Biochemist: How does the starting nanobody sit on its target, a DUF2185 domain-containing protein from Ruminococcus?

Target: MKNTFPFADSPDVAVFTCCHITDEGEPVLYVSHDDDGYWQFLCGGHHSNEDARLVSLQYIYKLDNTVGETAELGDGQSAERSAVGEKWVVL

Starting nanobody: QLQLVESGGGLVQAGGSMRLSCAASRNSGNYVMGWHRQAPGKQRELVAKIERHLTDYADSVKGRFTISRDNTKNTVYLQMNSLKVEDTAVYYCAAGKLFRPDTYWGQGTQVTVSS

This is the structural model for those sequences.
Amino acid sequence: MKNTFPFADSPDVAVFTCCHITDEGEPVLYVSHDDDGYWQFLCGGHHSNEDARLVSLQYIYKLDNTVGETAELGDGQSAERSAVGEKWVVL
Amino acid sequence: QLQLVESGGGLVQAGGSMRLSCAASRNSGNYVMGWHRQAPGKQRELVAKIERHLTDYADSVKGRFTISRDNTKNTVYLQMNSLKVEDTAVYYCAAGKLFRPDTYWGQGTQVTVSS
């Protein structure tokens, strides 16, 4: 399957994620397109500021292409899912 | 500019219940919302927070207090049961986005628990 980049943003844009995903292998279960323009791709647990990691949007997409299903979230919108492969629920 | 307005505080007898509300001026669903309190002569402490649907509580209030949110009303609640005199404090609503330095605070609401 050809990898078409589904986000309007550049693949090189910096996005927030958490160490639980980058270091501990947790799945992406929460996606937020914040009203300040930043994207966040997070695990399903609690977070503190020490958990923050900045990565490229391309890094996240290569890690889990199914986050591309959230590419249409507008500013201030977020979505979560119970597991990889389950439906995203816009919050 | 997110604005927070608390309500529901007041005087209550020990063993009683009280519900605080915190209305946000706009969509706050992607904010971590919380309640802090400050008793006279003490430092402000976190009481409860809610990140999406995930809740966390200070040990001193577990089992007695419940934080909840209604995203359709942009409102966060603190249900306080089995109140003790040591729960007497000014209660502040707080909101912030993960990984950002800014915290928005309400003006505070006094809760006084009498014996």
């Amino acid at each position: 399957m050809k990898n078409t980049f589904p986000f309007a943003d550049s693949p090189d844009v910096a996005v927030f994620t958490c160490c639980h995903i980058t270091d501990e292998g947790e799945p992406v279960l929460y996606v937020s397109h914040d009203d300040d323009g930043y994207w966040q791709f997070l695990c399903g647990g609690h977070h503190s500021n020490e958990d923050a990691r900045l990565v490229s949007l391309q890094y996240i997409y290569k890690l889990d292409n199914t986050v591309g299903e959230t590419a249409e979230l507008g500013d201030g919108q977020s979505a979560e899912r119970s597991a990889v492969g389950e439906k995203w629920v816009v919050l | 500019q997110l604005q927070l307005v608390e309500s529901g505080g007041g005087l209550v007898q020990a063993g009683g219940s009280m519900r605080l509300s915190c209305a946000a001026s706009r969509n706050s669903g992607n904010y971590v919302m919380g309640w802090h309190r400050q008793a006279p002569g003490k430092q402000r402490e976190l009481v409860a927070k809610i990140e999406r649907h995930l809740t966390d509580y200070a040990d001193s209030v577990k089992g007695r207090f419940t934080i909840s949110r209604d995203n359709t009303k942009n409102t966060v609640y603190l249900q306080m049961n089995s109140l003790k005199v040591e729960d007497t404090a000014v209660y502040y609503c707080a909101a912030g986005k993960l990984f950002r330095p800014d915290t928005y605070w309400g003006q505070g609401t006094q809760v006084t628990v009498s014996s």

Structural biologist: All the structures and binding effects we discuss are computed, not measured. Numbering is sequential along each chain, with no antibody scheme. The binder's Arg26 and Asn30 in CDR1, with Lys97 and Arg100 in CDR3, meet an acidic target stretch: Asp34, Asp35 and Asp36. In CDR2, Glu51, Arg52 and Leu54 engage the target's Gly44 to His47 loop. CDR3's Phe99 rests on a largely hydrophobic patch around target Phe16 and Leu42.

Biochemist: What does Lys97Asn + Arg100Leu do in CDR3?

Structural biologist: It gives a predicted loss. Originally, Lys97 forms salt bridges with target Asp35 and Asp36, and Arg100 with Asp34 and Asp36. The mutant cannot be placed reliably, but removing both positive charges probably weakens attraction to that stretch.

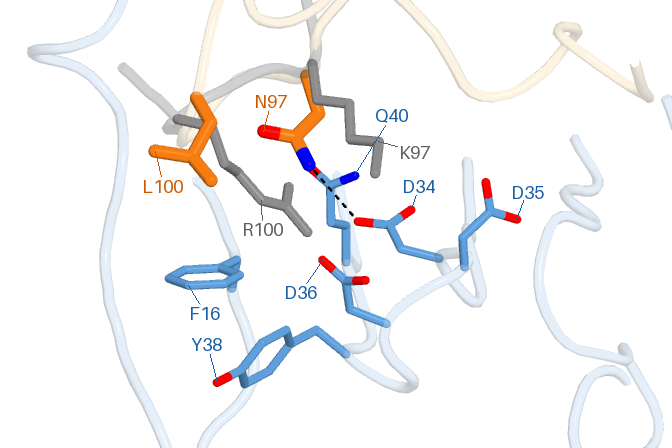
Lys97Asn + Arg100Leu, with old side chains in gray, new ones in orange and target residues, including Asp34, Asp35 and Asp36, in blue. Each close-up shows one of several predicted models, with close polar atoms joined by dashes; a bond that most other predictions lack is treated as absent in the text.

Biochemist: And Phe99Ile + Arg100Ser?

Structural biologist: That comes out behind the starting design in the prediction. Phe99 normally touches target Phe16, Leu42, His47, Asn49 and Ala52, and Arg100 also leans on Phe16. The new arrangement is uncertain; reduced bulk, lost charge or both could be responsible.

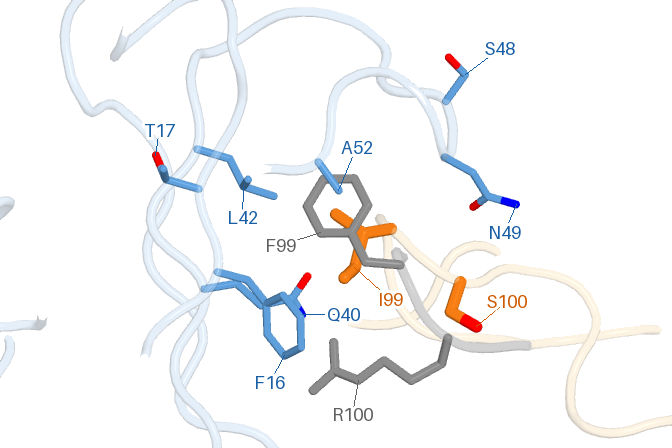
Phe99Ile + Arg100Ser with target Phe16, Leu42 and Ala52.

Biochemist: What about Phe99Val alone?

Structural biologist: It is computed to be unfavorable. No dependable pose emerges, but valine is still hydrophobic, which suggests that the patch prefers the size or shape of the ring.

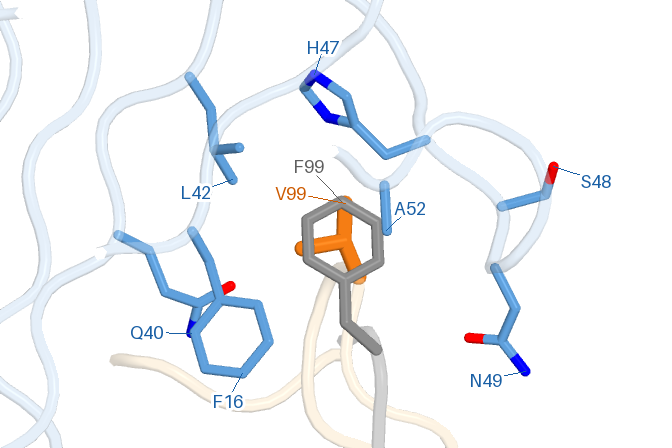
Phe99Val with target Phe16, Leu42 and His47.

Biochemist: How does Lys49Thr + Glu51His fare in CDR2?

Structural biologist: The predicted loss is large. Lys49 only grazes target His47, whereas Glu51 hydrogen-bonds to its side chain and backbone and lies against His46. Losing Glu51 is the likelier cause, though the mutations come together and the mutant's placement is unresolved.

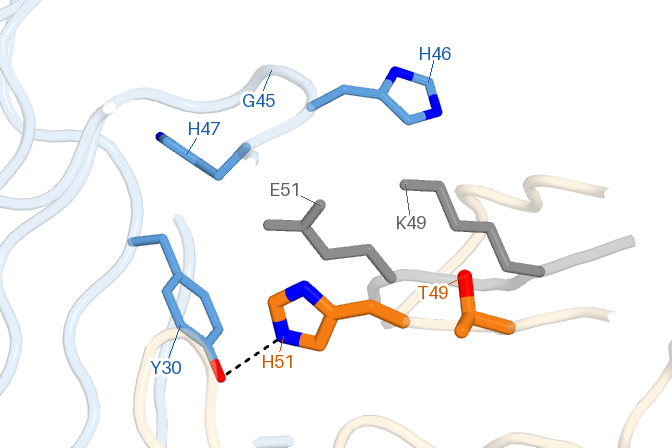
Lys49Thr + Glu51His with target His46 and His47.

Biochemist: What happens with Leu54Gln + Lys97Asn?

Structural biologist: It is expected to reduce affinity sharply. Leu54 lies against target Gly45 and His46, where polar glutamine may fit less well, and asparagine cannot replace Lys97's salt bridges. Without a trustworthy pose, neither explanation is secure.

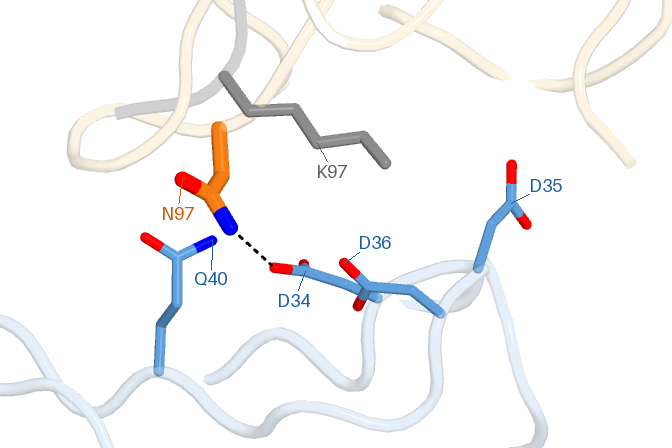
Lys97Asn with target Asp34, Asp35 and Asp36.

Biochemist: And Leu54Phe + Lys97Phe, at the same positions?

Structural biologist: The prediction is essentially unchanged, so the starting design remains the running best. Phe54 covers target Gly44 as well as Gly45 and His46, while Phe97 trades salt bridges for packing against Asp34 and Asp35. Elsewhere, binder Glu51 loses some contacts and Asp56 gains a hydrogen bond to target His46. Added packing may offset the lost charge.

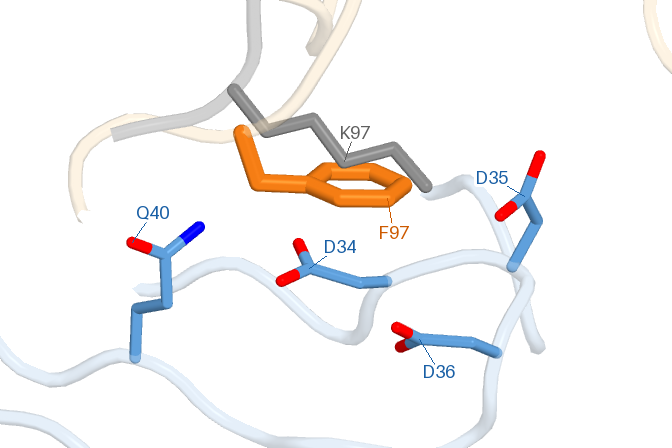
Lys97Phe with target Asp34, Asp35 and Asp36.

Biochemist: What about Gly29Ile + Lys97Arg, spanning CDR1 and CDR3?

Structural biologist: That is a predicted gain and becomes the running best. Gly29 has no stable contact, but Ile29 reaches target Leu91, a natural hydrophobic partner. Arg97 keeps the bridges to target Asp35 and Asp36 and adds packing against Asp36, while binder Tyr31 settles onto Asp35. Either mutation could supply the benefit.

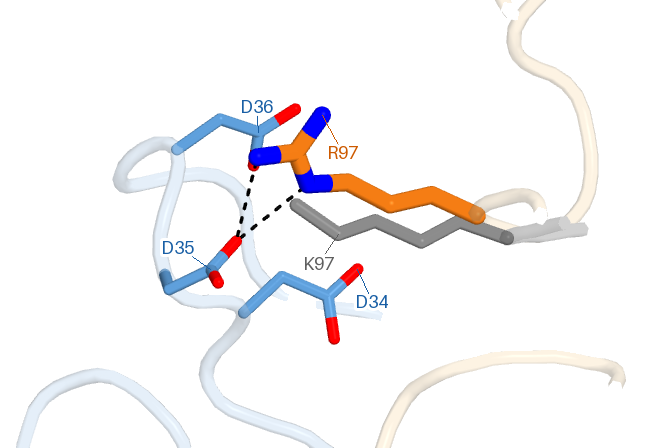
Lys97Arg with target Asp34, Asp35 and Asp36.

Biochemist: On that background, what does Phe99Met do?

Structural biologist: It comes out behind in the prediction. Methionine retains most of the ring's target partners, losing Asn49 and adding Thr17 and Cys18, while binder Arg52 loses its hydrogen bond to the target's Gly45 backbone. A flexible chain may fill this patch less effectively than a rigid ring.

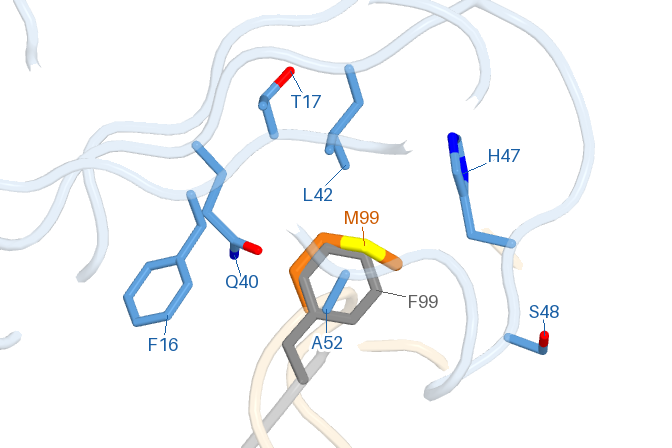
Phe99Met with target Phe16, Thr17, Leu42 and His47.

Biochemist: And Asn30His in CDR1?

Structural biologist: It is expected to enhance affinity and is carried forward. In the design it is made from, Asn30 hydrogen-bonds to target Ser32 and touches Asp34 and Gly76. Histidine gives up the Ser32 bond, keeps that packing, and engages target Asp35, hydrogen-bonding to both its backbone and side chain. A larger polar group able to donate hydrogen bonds appears well suited to this acidic edge.

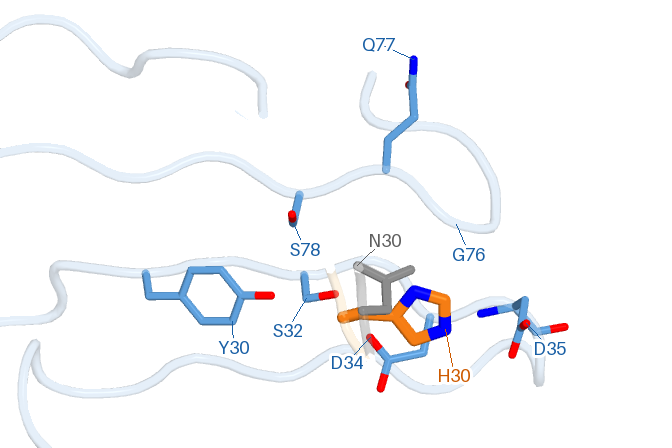
Asn30His with target Ser32, Asp34, Asp35 and Gly76.

Biochemist: What comes of Ile29Trp + Gly96Lys?

Structural biologist: The pair is computed to be favorable, and both join the running best. Trp29 spans target Tyr30 and Leu91, where isoleucine reaches only Leu91. Binder Asn27 switches its hydrogen bond from the backbone of target Gly76 to that of Leu91. In CDR3, Lys96 replaces a glycine with no steady partner and just brushes target Asn49. The broad indole ring is the likelier contributor, although its effect is not isolated.

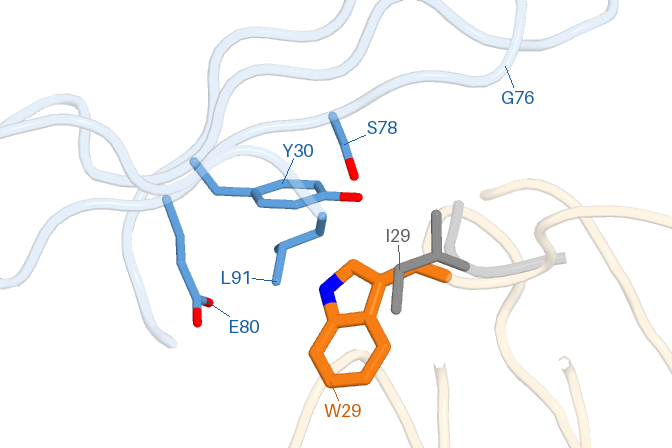
Ile29Trp with target Tyr30 and Leu91.

Biochemist: How does Trp29Asn + His30Ser compare?

Structural biologist: It falls behind in the prediction. Asn29 hardly reaches target Tyr30 and Leu91, and Ser30 hydrogen-bonds to Asp34 in place of histidine's bonds to Asp35. Binder Asn27 also loses its bond to target Leu91. The smaller side chains probably leave too much surface uncovered.

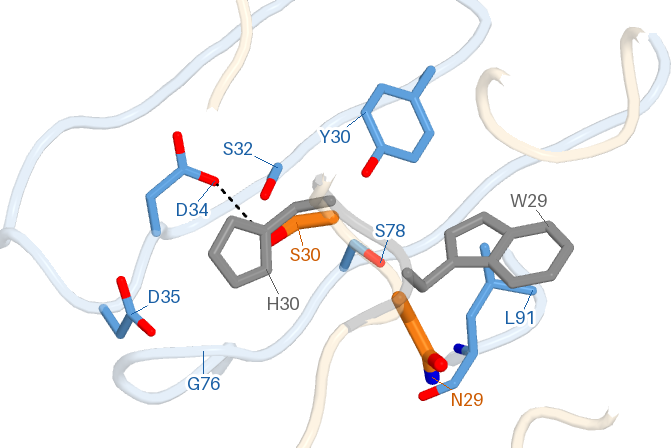
Trp29Asn + His30Ser with target Tyr30, Asp34, Asp35 and Leu91.

Biochemist: What about Leu54Ser + Arg100Met?

Structural biologist: There is a large predicted loss. Ser54 hydrogen-bonds to target His46 but gives up leucine's packing. Met100 still touches target Phe16 but cannot form the salt bridges to Asp34 and Asp36. Binder His30 also shifts its hydrogen bonding from target Asp35 to Asp34. A new bridge from binder Arg97 to Asp34 apparently fails to compensate.

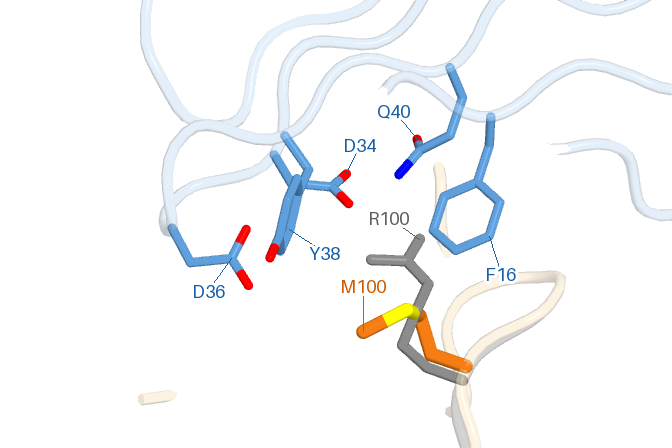
Arg100Met with target Phe16, Asp34 and Asp36.

Biochemist: And Trp29His + His30Thr?

Structural biologist: This mutant is expected to reduce affinity. His29 stays against target Leu91 and hydrogen-bonds to Ser78 and the Gly76 backbone, but leaves Tyr30. Thr30 makes only glancing contacts, with no bonds to target Asp35, and binder Asn27 again releases Leu91. The new polar contacts seem not to repay those losses.

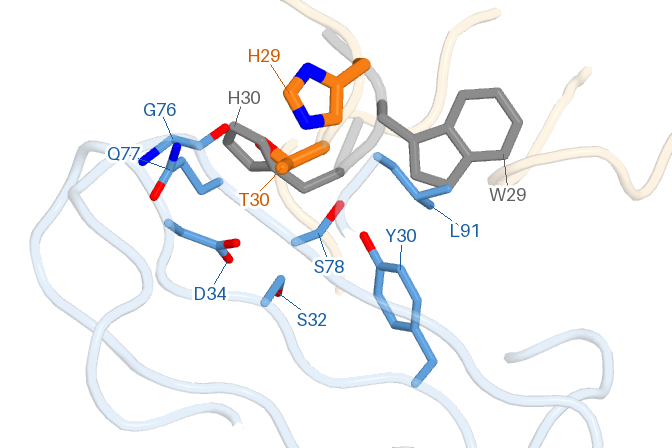
Trp29His + His30Thr with target Tyr30, Gly76, Ser78 and Leu91.

Biochemist: What does His30Glu + Arg97Lys do?

Structural biologist: It is computed to be strongly unfavorable. Glu30 keeps a hydrogen bond to the target's Asp35 backbone but puts negative charge beside Asp34 and Asp35. Lys97 preserves the salt bridges while losing arginine's packing against target Asp36. Repulsion is the most plausible cause, though both mutations may contribute.

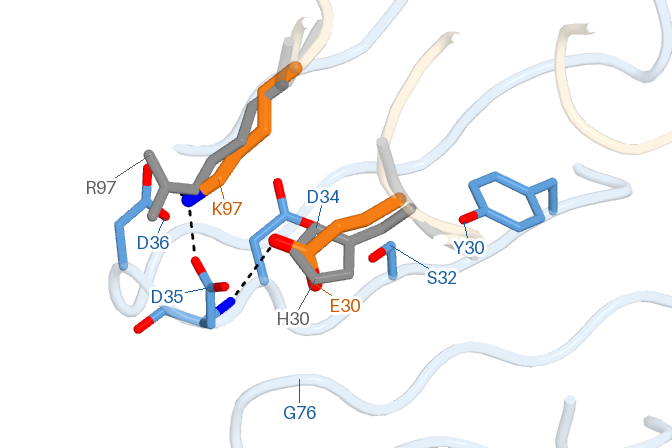
His30Glu + Arg97Lys with target Asp34, Asp35 and Asp36.

Biochemist: How does Phe99Val behave in the current running best?

Structural biologist: It comes out far behind in the prediction. Valine touches the same target residues, Phe16, Leu42, His47 and Ala52, and its backbone adds a hydrogen bond to Gln40. Binder Leu98 moves from target His47 to Tyr30 and Leu42, and Asn27 loses its bond to Leu91. These contacts do not readily explain so large a drop; valine may simply fill the space poorly.

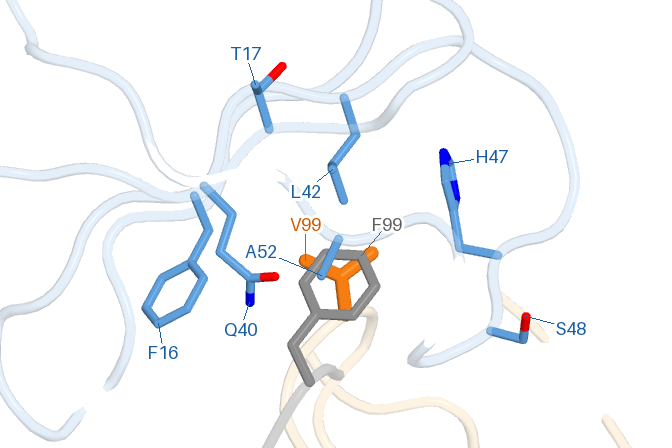
Phe99Val with target Phe16, Gln40, Leu42 and His47.

Biochemist: And Tyr31Glu + Glu51Phe, across CDR1 and CDR2?

Structural biologist: That brings a large predicted loss. Tyr31 packs against and hydrogen-bonds to target Asp35, which glutamate could repel. Glu51 hydrogen-bonds to target His46 and His47, which a phenylalanine side chain cannot reproduce. Both explanations are tentative because the mutant has no reliable placement.

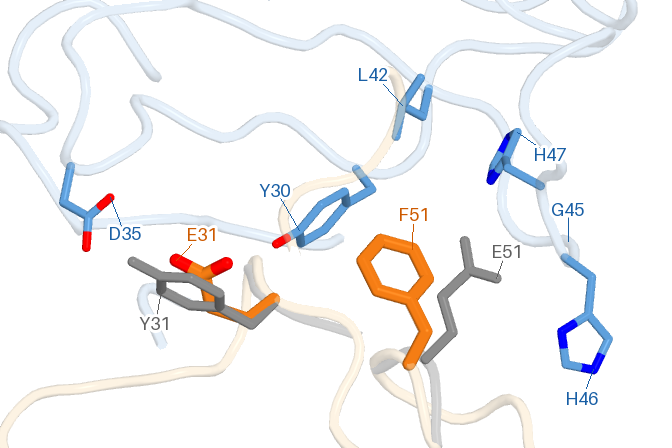
Tyr31Glu + Glu51Phe laid onto the earlier design's pose, with target Asp35, His46 and His47.

Biochemist: Which design is best overall?

Structural biologist: The one carrying Gly29Trp + Asn30His + Gly96Lys + Lys97Arg. It comes out far ahead of the start in the prediction, with a confidently modelled interface.

Final nanobody: QLQLVESGGGLVQAGGSMRLSCAASRNSWHYVMGWHRQAPGKQRELVAKIERHLTDYADSVKGRFTISRDNTKNTVYLQMNSLKVEDTAVYYCAAKRLFRPDTYWGQGTQVTVSS

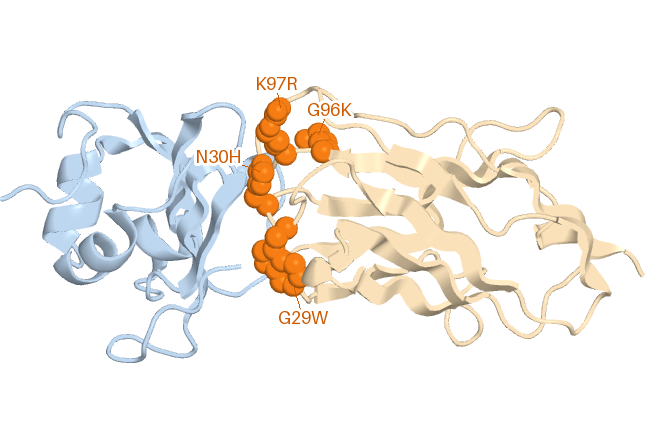
The whole final complex, with the target pale blue, the binder pale orange and side chains that differ from the start as orange spheres.

Biochemist: So what does this target want from a binder?

Structural biologist: The predictions favor positive charges and hydrogen-bond donors around target Asp34 to Asp36, supplied by the binder's Arg26, His30, Tyr31, Arg97 and Arg100. Histidine at 30 has the clearest support among the gains, since it is introduced alone. Charge at 97 seems negotiable, as phenylalanine is tolerated there alongside Phe54.

They also favor aromatic bulk: phenylalanine at binder position 99 against target Phe16, Leu42, His47 and Ala52, and probably tryptophan at 29 across target Tyr30 and Leu91. Along the target's Gly44 to His47 loop, they favor keeping the binder's hydrogen-bonding Glu51 and a sizeable hydrophobic residue at 54.

They argue against valine or methionine at binder position 99. On the less direct evidence of paired mutations, they also disfavor acidic residues at 30 or 31, small polar replacements at 29, 30 or 54, and removing the charge at 100.